# A nanobody interface on 2-C-methyl-D-erythritol 2,4-cyclodiphosphate synthase

The nanobody covered a patch of helices and loops on bacterial 2-C-methyl-D-erythritol 2,4-cyclodiphosphate synthase, where leucines and aromatic residues lay among charged side chains. All structures and binding changes described here were computed from models of the interface, not measured.

Target sequence: MYAGIGYDVHRFVENRKLILGGVCFDHPLGLSGHSDADVILHAVGDAILGAASLGDIGELFPDTDDKWKGISSRILLDKIIELVNEKGLFVNNVDIIYIAQEPKISKKKKEMEQRISEILKVDIERVNVKATTTEGLGSIGRSEGAAAQAIATLTHK

Starting nanobody: QVQLQESGGGLVQAGDSLRLSCTTSGSTVIIVTMGWFRQAPGEEREFGASIIIFGSTIYADSVKGRFTISRDNAKNTVYLQMNSLKAEDTAVYYCAAYTKGLSRDIEDYQYWGQGTQVTVSS

Residues are numbered sequentially along each chain, not by an antibody scheme, and belong to the nanobody unless assigned to the target. Each round modified the current lead, initially the starting nanobody, and was compared with it.

## CDR2 and CDR3 along target residues 59 to 68

Round 1 made the CDR2 replacement S56G and produced a large predicted loss. Serine had rested against target P62 and D65 and formed hydrogen bonds with target D65 and W68. Glycine has no side chain to make those bonds, a plausible cause, although the variant could not be placed reliably on the target.

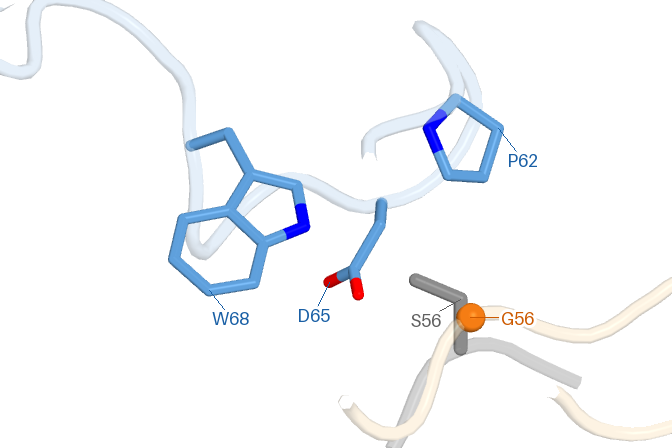
S56G is shown near target P62, D65 and W68, with the old side chain in gray, the new one in orange and target residues in blue. Dashes in these pictures mark polar contacts in a single prediction; a bond that most other predictions lack is treated as absent in the text.

In round 2, Y98G and L102Q in CDR3 together gave a predicted loss. Y98 had made no consistent contact, and L102 had only grazed target E59 and P62. The variant's binding position was uncertain, so the contacts did not reveal which replacement mattered or why.

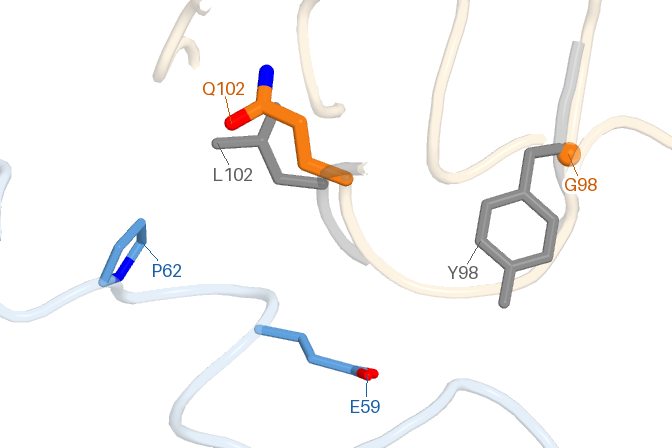
Y98G and L102Q are shown with target E59 and P62.

Round 3 introduced G55Q in CDR2, and a predicted gain made this variant the current lead. Glutamine, like the glycine before it, only brushed target K67, leaving the gain unexplained by the contacts.

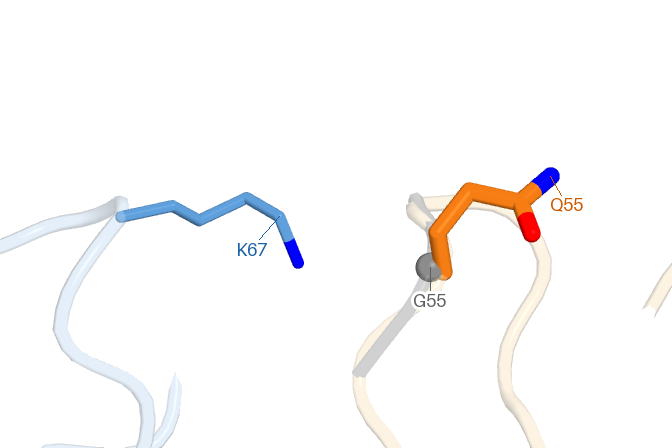
G55Q is shown beside target K67.

Pairing S56L in CDR2 with L102G in CDR3 in round 4 brought a large predicted loss. In the current lead, S56 was hydrogen-bonded to target D65 and W68, and the L102 backbone to that of target E59. Leucine cannot supply serine's side-chain bonds, but no dependable structure emerged, and the two effects could not be separated.

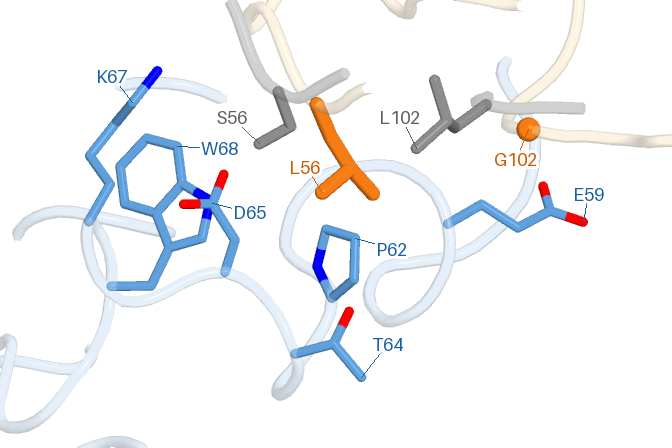
S56L and L102G are shown with target E59, P62, D65 and W68.

## CDR1 and CDR2 around target W68 and L83

Round 5 combined I30L in CDR1 with T57A in CDR2 for a predicted gain, and both were carried forward. I30 had lain against target E86 and K87, whereas leucine met target L83 and E86, a plausibly better hydrophobic match. Position 57 had no stable contact before or after, and L102 now packed against target P62. Neither replacement was tested alone, so the gain belonged to the pair.

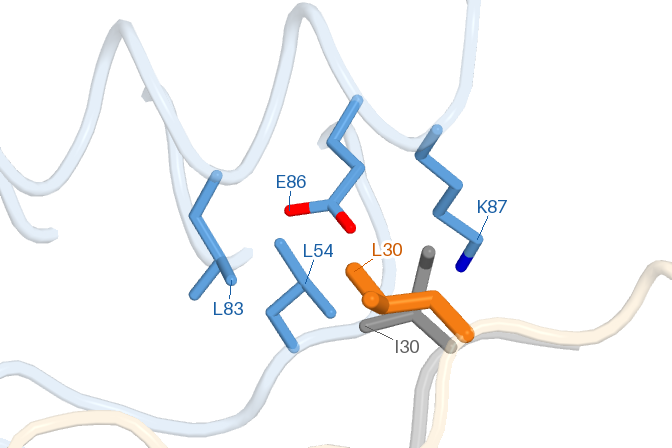
I30L is shown among target L54, L83, E86 and K87.

With S56Y in round 6 came a large predicted loss. Tyrosine still touched target P62 and D65 and formed a hydrogen bond to target T64, but the bonds to target D65 and W68 disappeared, as did the packing of L102 against target P62. A hydroxyl apparently needed to sit close to the backbone, as in serine, to reach the original partners.

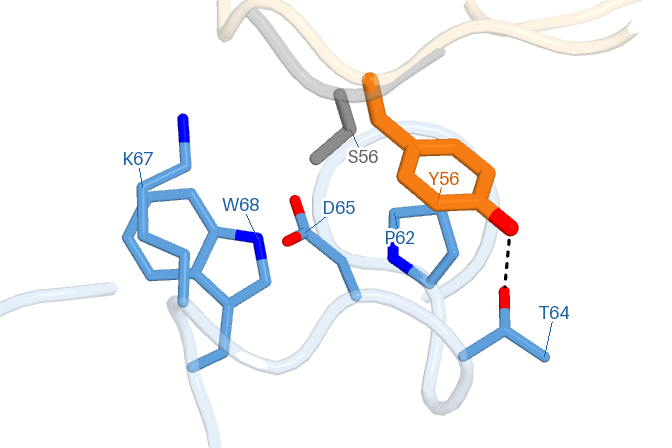
S56Y is shown with target P62, T64, D65 and W68.

Round 7 tested F54K in CDR2 with T99S in CDR3, and the result was a large predicted loss. The F54 ring had nestled among target F61, W68, K79 and L83, while T99 had scarcely reached target S53 and L54. A charged lysine probably suited the ring's largely nonpolar surroundings poorly, though the modelled complex was unreliable and T99S may have contributed.

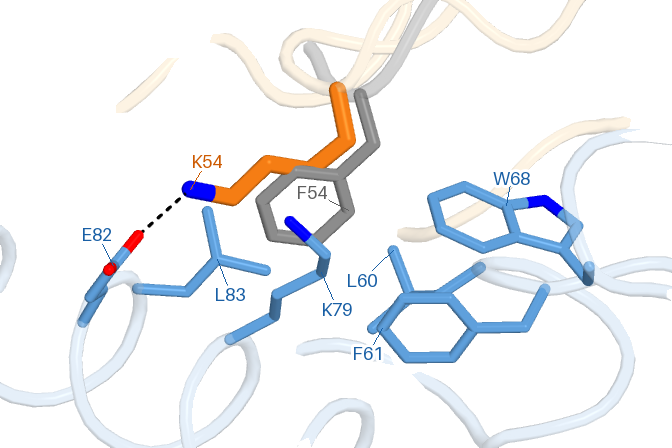
F54K is shown among target L60, F61, W68, K79 and L83.

L30F and S56A, made together in round 8, led to a large predicted loss. Phenylalanine extended the contacts of position 30 to target L54 and K87, and G101 gained a backbone hydrogen bond with target L54. Alanine, however, retained only the contact with target P62, and F54 no longer packed against target W68. The missing serine hydrogen bonds fitted the earlier losses at position 56, but the effect of L30F itself remained unknown.

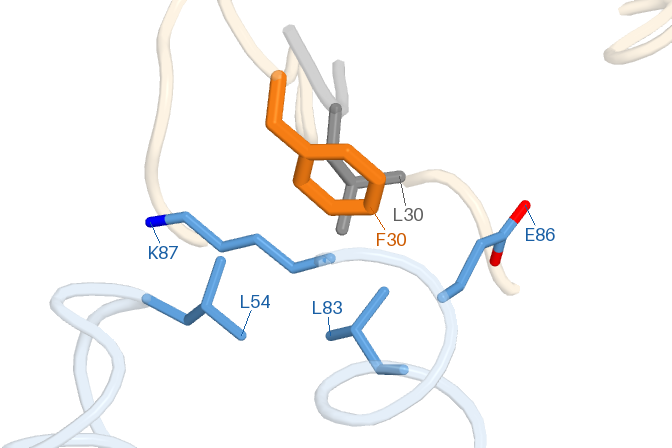
L30F is shown with target L54, L83, E86 and K87.

## The three CDRs around target L54, E59 and L60

Round 9 placed L102H in CDR3 and returned a predicted loss. Histidine preserved both the backbone hydrogen bond with target E59 and the contact with target P62, so the cost may have been indirect. S56 exchanged its packing against target P62 and D65 for target W68, and V32 took over from I53 against target L83.

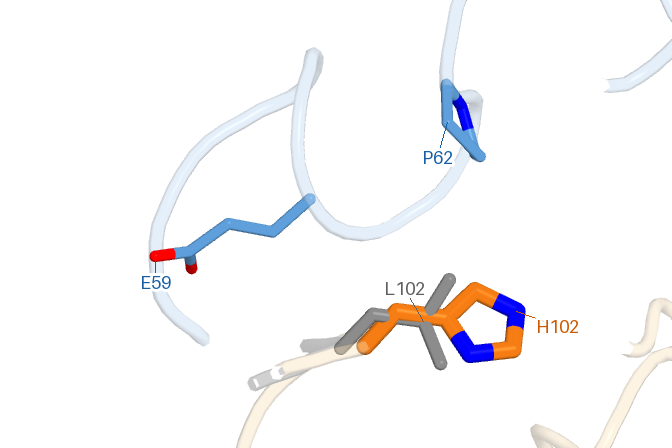
L102H is shown beside target E59 and P62.

For F54Q in round 10, the outcome was a predicted loss. Glutamine kept the backbone hydrogen bond to target K67 and still lay against target W68, but gave up target F61, K79 and L83. A new backbone bond between G101 and target L54 did not compensate. This single replacement suggested that a smaller, polar side chain could not fill the space as the ring had.

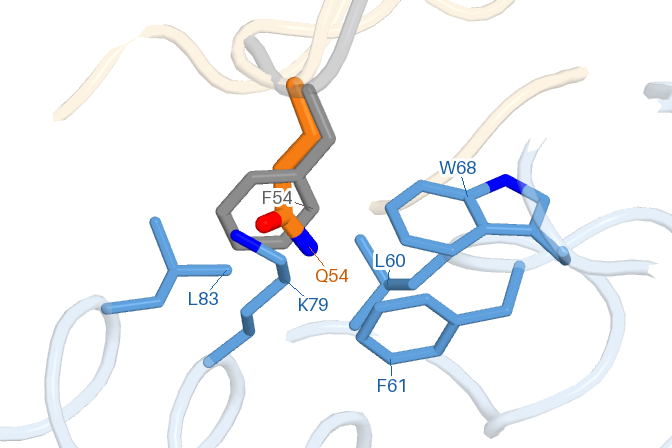
F54Q is shown with target F61, W68, K79 and L83.

In round 11, the CDR2 replacement I52Y caused a large predicted loss. Isoleucine had leaned on target L60. Tyrosine may have been too bulky for that spot, but without a trustworthy placement of the variant, crowding remained a conjecture.

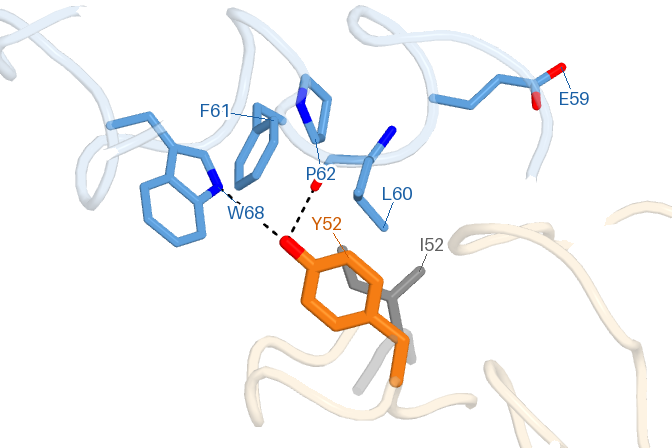
I52Y is shown near target E59, L60, F61, P62 and W68.

Round 12 made V32S in CDR1, with a predicted loss. Valine had lightly touched target L54 and L60, and serine was similarly peripheral to target L54 and L83. Hydrogen bonds even appeared from K100 to target S53 and from G101 to target L54, so the contacts offered no clear reason for the loss.

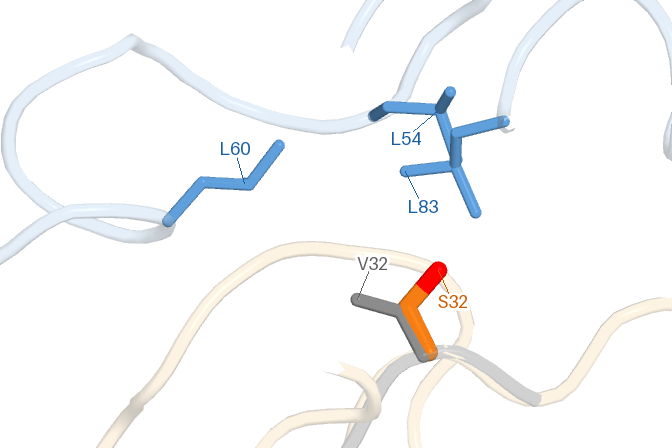
V32S is shown with target L54, L60 and L83.

Combining F54I in CDR2 with G101S in CDR3 in round 13 yielded a predicted loss. Isoleucine contacted target L60 and F61 but lacked the ring's reach to target W68, K79 and L83, and the backbone bond to target K67 passed to Q55. S101 bonded to the backbone of target L54 and touched target E59. Elsewhere, V32 met target L54, L30 shifted from target L83 to K87, and S56 lost its hold on target D65. Hydrophobicity alone seemed insufficient at position 54, although G101S could have shared responsibility.

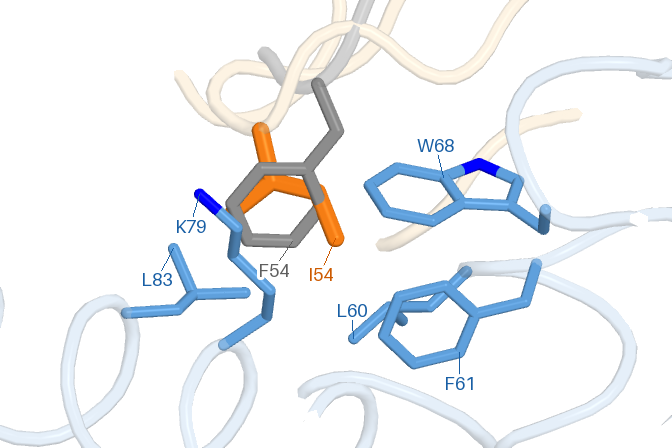
F54I is shown among target L60, F61, W68, K79 and L83.

Round 14 introduced I52N in CDR2, which gave a large predicted gain and entered the current lead. Where isoleucine had simply rested against target L60, asparagine formed hydrogen bonds to the backbone of target E59 and L60. Further bonds linked Q55 to target K67, K100 to target S53 and G101 to target L54. The compact amide probably satisfied backbone groups that a hydrocarbon could not, and may have helped the neighbouring loops settle.

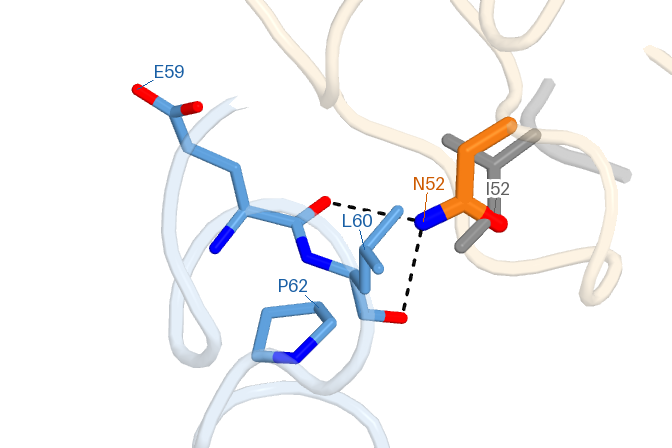
I52N is shown beside target E59, L60 and P62.

In round 15, the adjacent replacements N52S and I53V resulted in a predicted loss. Serine only skimmed target L60 and lacked asparagine's bonds to the target backbone, perhaps because it was too short. Valine kept isoleucine's contact with target L83, though a cost from I53V could not be excluded. The Q55 and K100 hydrogen bonds also vanished, along with the packing of S56 against target D65.

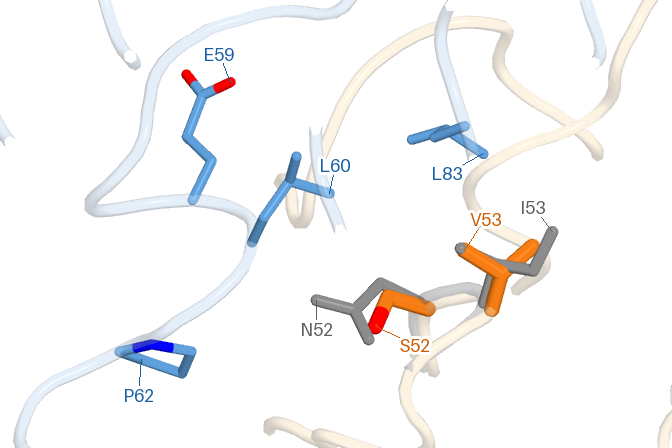
N52S and I53V are shown with target E59, L60, P62 and L83.

Round 16 tested L102Y in CDR3, and a predicted loss followed. Tyrosine still packed against target E59 and P62, but the backbone bond with target E59 was gone, as was the bond from K100 to target S53. As with histidine, S56 stopped packing against target D65, suggesting that a ring at position 102 disturbed the surrounding fit.

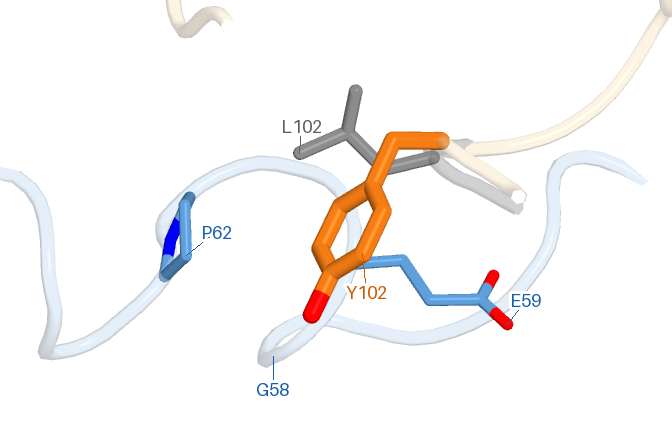
L102Y is shown near target G58, E59 and P62.

## The interface as a whole

The best design was the round 14 variant, carrying I30L, I52N, G55Q and T57A. It showed a large predicted gain over the starting nanobody, and its interface was modelled with confidence.

Final nanobody: QVQLQESGGGLVQAGDSLRLSCTTSGSTVLIVTMGWFRQAPGEEREFGASINIFQSAIYADSVKGRFTISRDNAKNTVYLQMNSLKAEDTAVYYCAAYTKGLSRDIEDYQYWGQGTQVTVSS

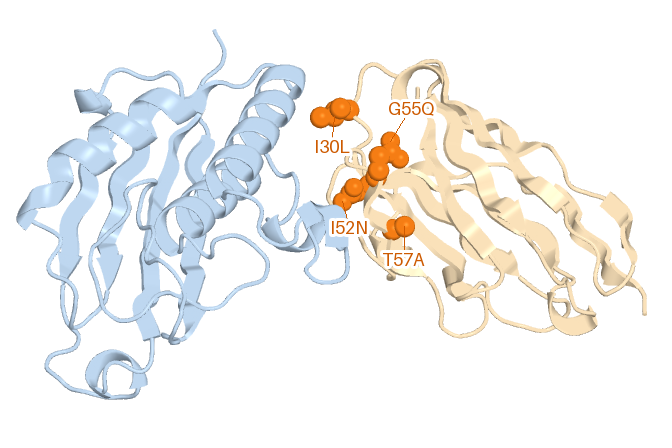
The final complex is shown with the target in pale blue, the nanobody in pale orange and the side chains that differ from the start as orange spheres.

The predictions favored an interface built on CDR2: phenylalanine at 54 among target L60, F61, W68, K79 and L83, serine at 56 bonding to target D65 and W68, and asparagine at 52 bonding to the backbone of target E59 and L60. Around this core, the aliphatic L30 and I53 covered target L83, while K100, G101 and L102 formed hydrogen bonds with target S53, L54 and E59, respectively. Glutamine was preferred to glycine at 55, and valine to serine at 32, without a clear structural reason. The predictions argued against removing or greatly enlarging the side chain at 56, giving up the ring at 54, or placing a ring at 52 or 102.